# Fitting an antibody to the helical face of a TfoX/Sxy protein

The surface this antibody Fv covers is mostly helical, with a nonpolar patch of alanines and leucines, nearby acidic side chains and an adjoining proline-rich loop. It belongs to a TfoX/Sxy family protein from an unclassified Mesorhizobium.

Target, possibly one domain of the protein: MVERLRAALGQRAFTEQKMFGGTCFMLNGNMLIGTSKRGLLVRVGKAAHETAAARPHARPMEMGGRAMEGYVHVAPEGTATEADLDSWLDLALAFVETLPPKSKPAKVAKKRM

Starting design: VH: QVQLVQSGAELKKPGSSVKVSCKASGYRIRSSILNWVKQAPGQGLEWIGRIIPAIDLPHYNQDFKDKATLTVDKSTNTAYMELSSLRSEDTAVYYCARQQQFGALDWGQGTLVTVSS VL: DIQMTQSPSTLSASVGDRVTITCKASENVDGWLSWYQQKPGKAPKLLIYGASTLHTGVPSRFSGSGSGTDFTLTISSLQPDDFATYYCGQGYEEPLTFGQGTKVEVK

Backbone model:
């Protein structure tokens, strides 16, 4: 998965941050996509949240029993093809590229499209 | 590098429709949010709506929800805005604009739509 | 909806003048404020985003300041190329809204 994401991001100014059990891809200091054995955590933003969570193999992301608005979990089956992965990456890019740049990992957004 | 190139000027009769194109180059259109803005002659800027091309999800200004339809052809890297039931007050320059950091807009060159009998 | 109010509507100035244009939002826009320049027959051009960040290729005589609801565009020494109409716009919430414009014209 990590190598697939590096290839798809290409020459974009991204960084990688190691986390327990996976890798977090950052764009301008904002979380874009996190990898794990359970699949991908995809930051889609509030506006896309409902539509994205309704896609095959996707569900709302939860942390400590609370829904993380603007974040979707995608099971490994949901990124089986490169077309499926590109679809999720493009959705994350469309939102995260609009955010103010940061020097630290992003907090959960309260209000953004 | 990154550019939005819009279709040429249109002269239309009342009651007809028009479809304005906006071709993206230098990036995949599905990796950004695309906005549409109206500027009537001698007037300011009015937001029509925007589309999230990756999921074909448009959001409209309430004033345009029955006037404008926003679509994308991802295979041609081109967005479209269709205006229906054209009237004289629809005469304007129409811009597509790529959304950037802080919601800032990077504009196409504009398309003049003139509605006259 | 967030209303954006610019002041003044028209400004007469000479080359070399310091020009100040203000923009007031009816609600806090959290710094999601941009400034655009538009010349007749041309598309708006992004000058400033995030209230104070100069867009690539924009001359350093342009600057932006402010926060919350009150924002300012300053041209430190007006040049012949700067006679244009200026708009502020907020990207914080839908519908996106713009000021009514400020026309900077030769004195």
């Amino acid at each position: 998965m990590v190598e697939r994401l590096r290839a798809a991001l290409g020459q974009r100014a991204f960084t990688e941050q190691k986390m327990f059990g996976g890798t977090c891809f950052m764009l301008n200091g904002n979380m874009l996509i996190g990898t794990s054995k359970r699949g991908l955590l995809v930051r889609v933003g509030k506006a896309a949240h409902e539509t994205a969570a309704a896609r095959p193999h996707a569900r709302p992301m939860e942390m400590g029993g609370r829904a993380m608005e603007g974040y979707v979990h995608v099971a490994p089956e949901g990124t089986a093809t490169e077309a499926d992965l590109d679809s999720w990456l493009d959705l994350a890019l469309a939102f995260v590229e609009t955010l103010p740049p940061k020097s630290k990992p992003a907090k959960v957004a309260k209000k953004r499209m | 590098q990154v550019q939005l190139v819009q279709s040429g000027a249109e002269l239309k009769k009342p009651g007809s429709s028009v479809k304005v194109s906006c071709k993206a180059s230098g990036y995949r259109i599905r990796s950004s949010i695309l906005n549409w803005v109206k500027q009537a002659p001698g007037q300011g800027l009015e937001w029509i709506g925007r589309i999230i091309p990756a999921i074909d999800l448009p959001h409209y200004n309430q004033d345009f929800k029955d006037k404008a339809t926003l679509t994308v052809d991802k295979s041609t890297n081109t967005a479209y805005m269709e205006l229906s039931s054209l009237r004289s007050e629809d005469t304007a320059v129409y811009y597509c604009a790529r959304q950037q950091q802080f919601g800032a807009l990077d504009w196409g060159q504009g398309t003049l739509v003139t509605v006259s009998s | 909806d967030i209303q954006m109010t610019q002041s003044p509507s028209t400004l007469s100035a000479s080359v070399g003048d310091r020009v100040t244009i203000t923009c007031k939002a009816s609600e806090n826009v959290d710094g999601w404020l941009s400034w655009y320049q538009q010349k007749p027959g041309k598309a708006p051009k992004l000058l400033i985003y995030g209230a104070s960040t100069l867009h690539t290729g924009v001359p350093s005589r342009f600057s932006g300041s402010g926060s919350g609801t009150d924002f300012t565009l300053t041209i430190s020494s007006l040049q012949p190329d700067d006679f244009a109409t200026y708009y502020c716009g907020q990207g914080y919430e839908e519908p996106l809204t713009f000021g009514q414009g400020t026309k900077v014209e030769v004195k």

All structures and binding outcomes here are computed, not measured. Each step alters the best design so far, called the template, and is compared with it. Numbering runs sequentially along each chain, without an antibody scheme. Binder residues are labelled heavy or light.

## The heavy loops along the helices

The first step puts leucine in place of heavy Ser31, threonine in place of heavy Ile55 and glutamine in place of light Tyr92. Ser31 rests against target Leu93 and forms a backbone hydrogen bond with Ala94, while Ile55 lies on target Ala48, Thr51 and Leu91. Tyr92 has no steady contact. The variant scores far below the template, with no dependable binding pose. Crowding at 31 or lost nonpolar surface at 55 could be responsible.

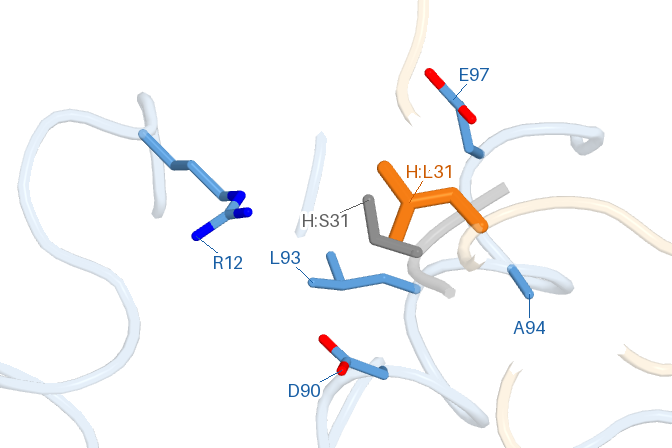
Leucine in place of heavy Ser31 near target Asp90, Leu93 and Ala94, with the old side chain gray, the new one orange and target residues blue. Throughout, dashed lines are the polar contacts of just the one model drawn; the discussion ignores those that don't recur across predictions.

Next, phenylalanines go in place of light Tyr92 and light Glu93, neither of which consistently touches the target. Predicted affinity is about the same, so the template stays. Neither new ring finds a lasting partner, which probably explains the indifference.

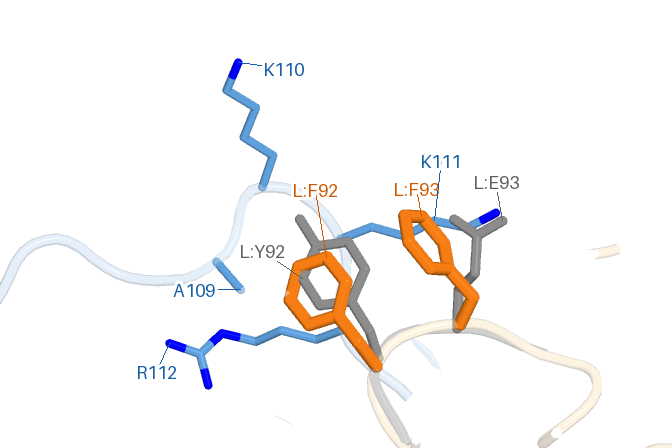
Phenylalanines in place of light Tyr92 and Glu93, with target Ala109, Lys110, Lys111 and Arg112.

Another step tries arginine in place of heavy Ser31 and serine in place of heavy Ile55, the residues against target Leu93 and the patch around Leu91, respectively. This design comes out far behind in the prediction, and its placement is uncertain. As before, a larger residue at 31 accompanies a smaller, polar one at 55, so their effects cannot be separated.

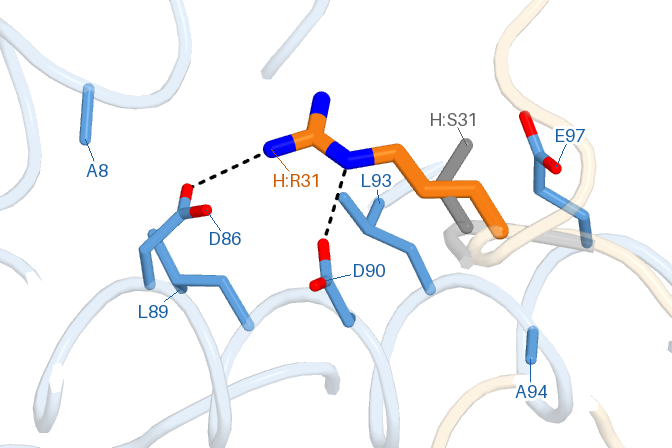
Arginine in place of heavy Ser31, with target Asp86, Asp90, Leu93 and Glu97.

Lysines then go in place of heavy Arg30, which packs and forms a salt bridge with target Asp90, and heavy Arg98, which grazes target Glu97. The result scores level with the template and is not kept. Lys30 still touches Asp90 but lacks the bridge, and Lys98 has no steady contact. Meanwhile, light Tyr92 reaches target Lys111, and heavy Arg28 no longer sits near the like-charged target Arg12. Small gains and losses may cancel.

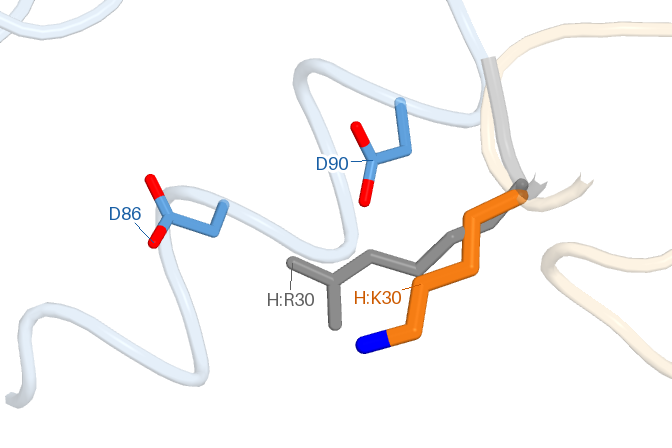
Lysine in place of heavy Arg30, with target Asp86 and Asp90.

## Around the proline loop

The next changes are isoleucine in place of heavy Arg30, glutamate in place of heavy Ser31 and tyrosine in place of heavy Phe102. The first two sites meet target Asp90 and Leu93. Phe102 lies against target Pro100 and Pro101, with a backbone hydrogen bond to Thr98. Predicted affinity is much lower, and no reliable pose emerges. Removing a positive charge and adding a negative one near Asp90 is a plausible cause, though the tyrosine may contribute.

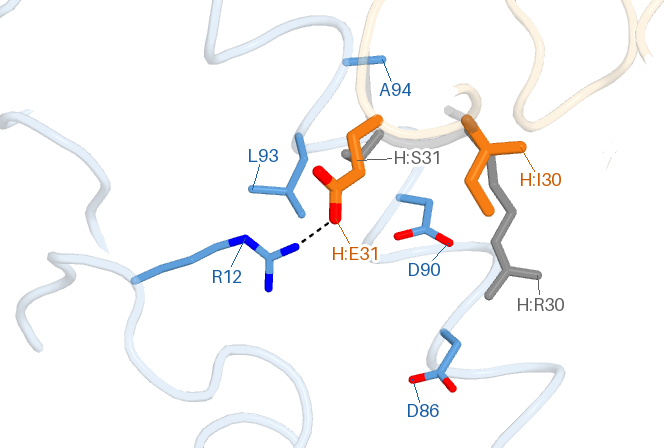
Glutamate in place of heavy Ser31 and isoleucine in place of heavy Arg30, with target Arg12, Asp90 and Leu93.

Tyrosine in place of heavy Phe102, on the prolines, is now paired with glutamate in place of heavy Leu57, which brushes target Ala47 and Thr51. The pair scores far below the template, without a settled position on the target. A hydroxyl by the prolines or a charge beside the nonpolar patch could be costly, since polar groups pay to give up water.

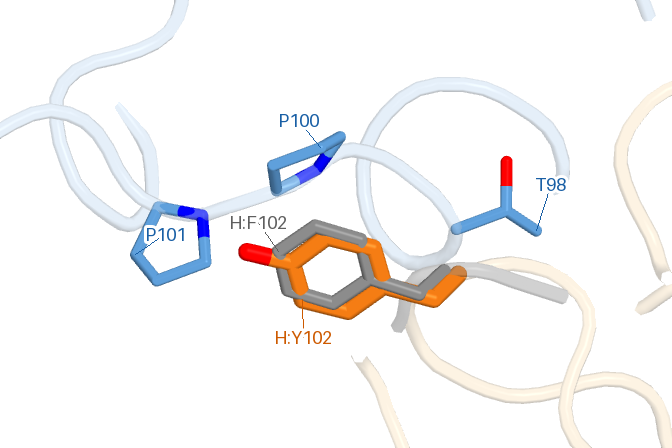
Tyrosine in place of heavy Phe102, with target Thr98, Pro100 and Pro101.

The following step uses lysine in place of heavy Gln100, isoleucine in place of light Val29 and arginine in place of light His55. Only Gln100 touches the target, faintly, at Glu97 and Thr98. The variant comes out ahead in the prediction and becomes the template. Lys100 makes the same faint contact and the light residues remain without partners, so contacts do not explain the gain. Added positive charge might complement the acidic surface from a distance.

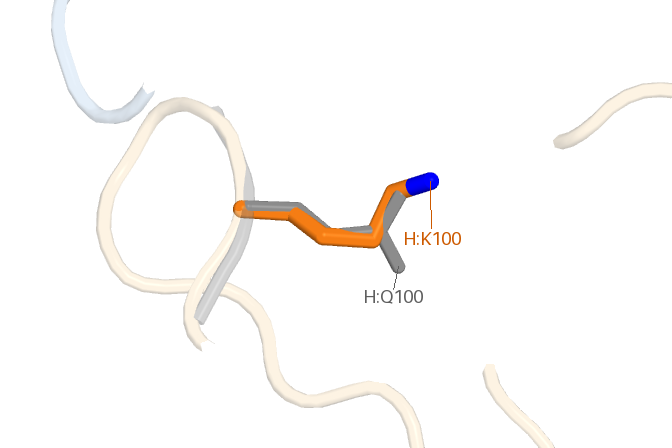
Lysine in place of heavy Gln100, with no target residue close enough to be drawn.

Valine now goes in place of heavy Ala54, which touches target Leu91, and tryptophan in place of heavy Phe102, on the proline pair. Predicted affinity is higher, and both changes are carried forward. Val54 reaches target Asp90 as well as Leu91. Trp102 keeps the proline contacts and the backbone bond to Thr98, while heavy Gln101 gains a hydrogen bond to the backbone of target Leu99. Aromatic faces stack well on proline rings, and fuller packing at either site could explain the improvement.

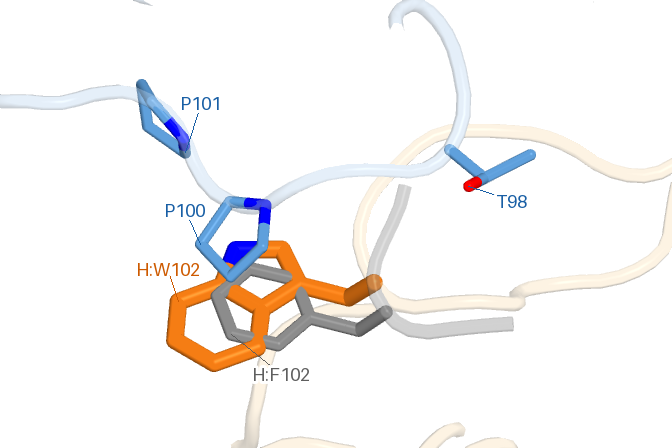
Tryptophan in place of heavy Phe102, with target Thr98, Pro100 and Pro101.

Lysine in place of heavy Arg30, a salt-bridge partner of target Asp90, returns alongside leucine in place of light Trp32, which covers target Leu99 and Pro100. The design falls far behind in the prediction and has no trustworthy pose. Lys30 was tolerated on the starting template, so suspicion falls mainly on losing the broad tryptophan ring.

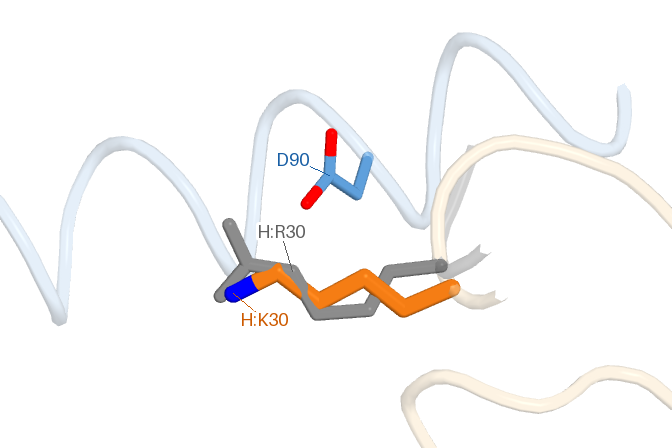
Lysine in place of heavy Arg30, with target Asp90.

## The acidic residues and their neighbours

The next step places valine in place of heavy Ile52, which contacts target Ala48, and glutamate in place of heavy Arg98, which by now forms a salt bridge with target Glu97. It scores far below the template, and the model cannot place it with confidence. Turning attraction to Glu97 into repulsion seems the likelier cause, although the shorter valine may also matter.

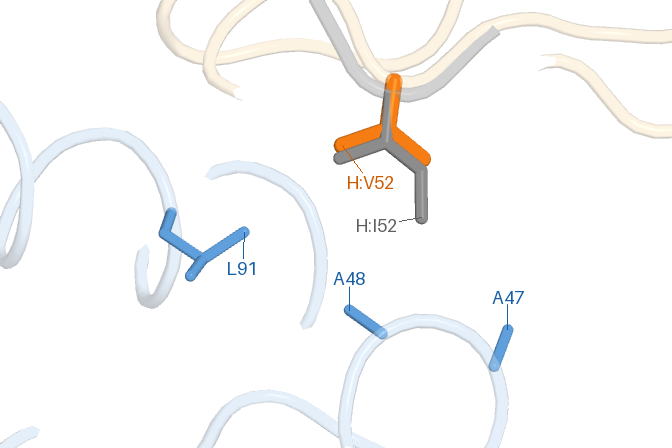
Valine in place of heavy Ile52, with target Ala47, Ala48 and Leu91.

Three heavy changes follow: glutamate in place of Arg28, glycine in place of Ser31 and threonine in place of Gly103. Arg28 bridges to target Asp90 despite lying near Arg12, Ser31 now touches target Asp90 as well as Leu93, and Gly103 skims target Thr98. Predicted affinity is far lower, with no convincing arrangement of the complex. Glu28 may repel Asp90, glycine may loosen its loop, and threonine may not fit at 103.

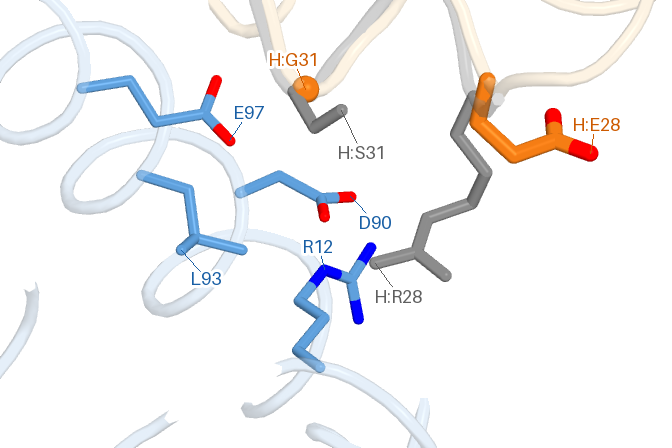
Glycine in place of heavy Ser31 and glutamate in place of heavy Arg28, with target Arg12, Asp90 and Leu93.

Another heavy trio is alanine in place of Ser31, arginine in place of Ser32 and valine in place of Ile55. Ser31 sits on target Asp90 and Leu93, Ser32 just reaches Ala94 and Glu97, and Ile55 covers Ala48, Thr51 and Leu91. This variant scores below the template. Ala31 keeps the backbone bond to Ala94 but loses its packing, and Val55 lets go of Ala48, although heavy Ile52 picks up target Ala47. Arg32 forms a salt bridge with Glu97 while heavy Arg98 loses its own. One bridge apparently replaces another, leaving the thinner packing uncompensated.

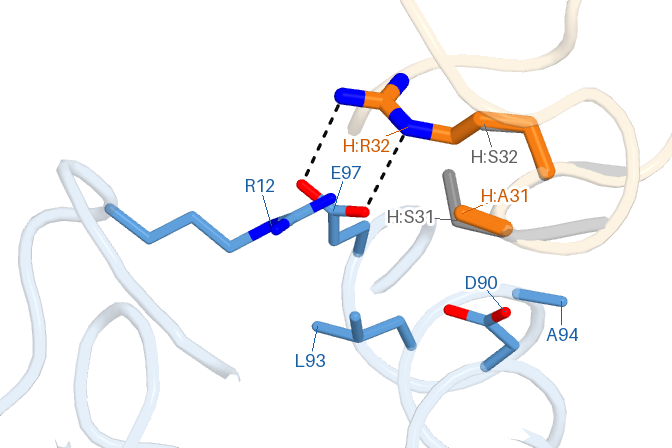
Alanine in place of heavy Ser31 and arginine in place of heavy Ser32, with target Leu93, Ala94 and Glu97.

Asparagine then goes in place of heavy Arg28, removing a charged partner of target Asp90, and tryptophan in place of heavy Gln101. That glutamine touches target Pro101 and hydrogen-bonds to the backbones of Glu97 and Leu99. The prediction puts the pair far behind, with no well-defined pose. Asparagine cannot form the salt bridge, and tryptophan may be too bulky for the glutamine's niche.

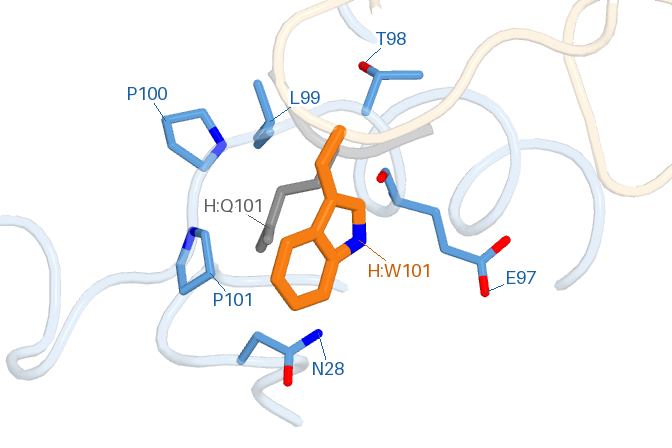
Tryptophan in place of heavy Gln101, with target Asn28, Glu97, Leu99 and Pro101.

## Packing on the helical face

Next come leucine in place of heavy Arg28, glutamine in place of heavy Ile55 and valine in place of heavy Gln101. These positions meet target Asp90, the Leu91 patch and the proline loop, respectively. Predicted affinity is much lower, and the binding geometry is unresolved. Any of the changes could contribute, since a charge is lost, a nonpolar contact turns polar and a hydrogen-bonding side chain disappears.

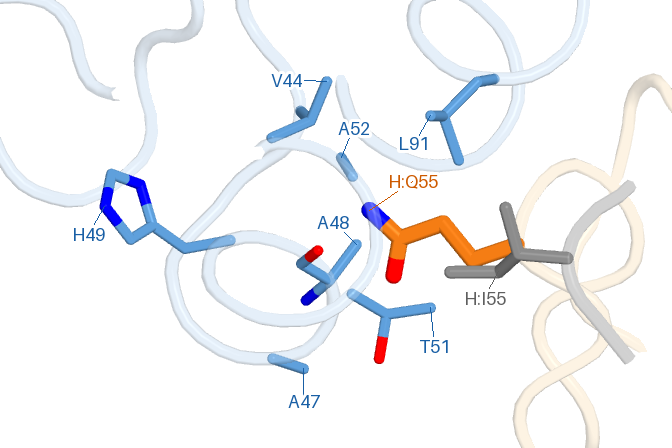
Glutamine in place of heavy Ile55, laid onto the template's pose, with target Ala48, Thr51 and Leu91.

Phenylalanines go in place of heavy Ser31, against target Asp90 and Leu93, and heavy Trp102, against the prolines. The variant scores far below the template and lacks a credible pose. Earlier templates docked with Phe102, so a ring at 31 is the stronger suspect. The backbone there hydrogen-bonds directly to the helix, probably leaving little room.

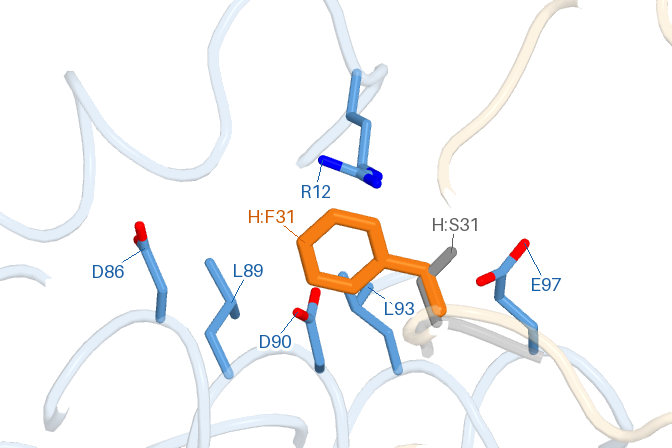
Phenylalanine in place of heavy Ser31, laid onto the template's pose, with target Asp90, Leu93 and Glu97.

Methionine in place of heavy Gln99, which rests on target Thr98, is combined with lysine in place of light Tyr92, which has no steady contact. The design comes out ahead in the prediction and becomes the template. Met99 stays on Thr98, and Lys92 finds no lasting partner. A flexible nonpolar side chain may suit the threonine's methyl group better, but the unchanged contacts cannot say which change helps.

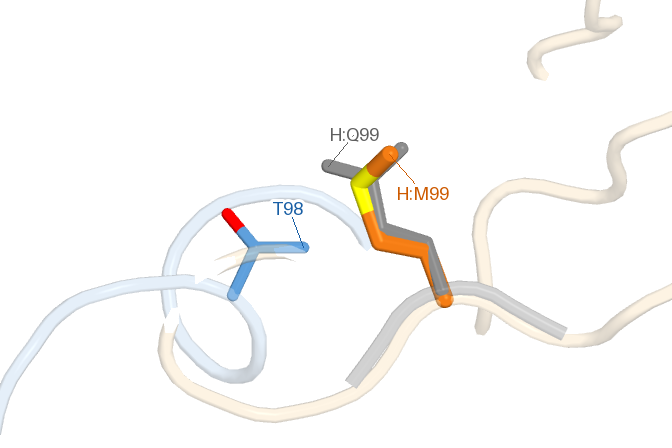
Methionine in place of heavy Gln99, with target Thr98.

## What this surface asks of a binder

That template is the best design overall. It carries heavy Val54, Met99, Lys100 and Trp102 with light Ile29, Arg55 and Lys92, and it scores far above the start, with a confidently modelled interface.

Final design: VH: QVQLVQSGAELKKPGSSVKVSCKASGYRIRSSILNWVKQAPGQGLEWIGRIIPVIDLPHYNQDFKDKATLTVDKSTNTAYMELSSLRSEDTAVYYCARMKQWGALDWGQGTLVTVSS VL: DIQMTQSPSTLSASVGDRVTITCKASENIDGWLSWYQQKPGKAPKLLIYGASTLRTGVPSRFSGSGSGTDFTLTISSLQPDDFATYYCGQGKEEPLTFGQGTKVEVK

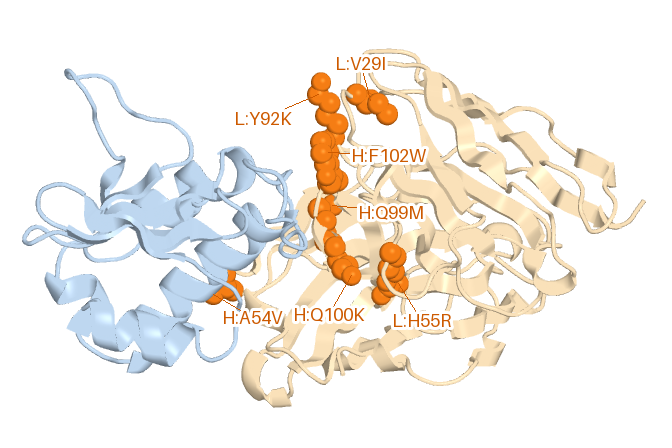
The final complex, with the target pale blue, the binder pale orange and side chains that differ from the start as orange spheres.

The predictions favor positive partners for the target's acids: heavy Arg28 and Arg30 at Asp90, and heavy Arg98 at Glu97. Lysines at 30 and 98 were tolerated together on the starting design. Nonpolar side chains suit the helical patch, with heavy Ile33 on target Ala94, Val54 on Leu91, Ile55 across Ala48, Thr51 and Leu91, and Met99 on Thr98. The target's proline loop is best served by broad rings at heavy 102 and light 32, with heavy Gln101 alongside.

Small residues appear to suit close backbone approaches, notably heavy Ser31 at target Ala94 and heavy Gly103 at Thr98. The predictions argue against bulk at heavy 31, shorter or polar residues at heavy 55, and negative charges facing Asp90 or Glu97. Because every step combines changes, these preferences are inferences from patterns, and no single change is tested alone.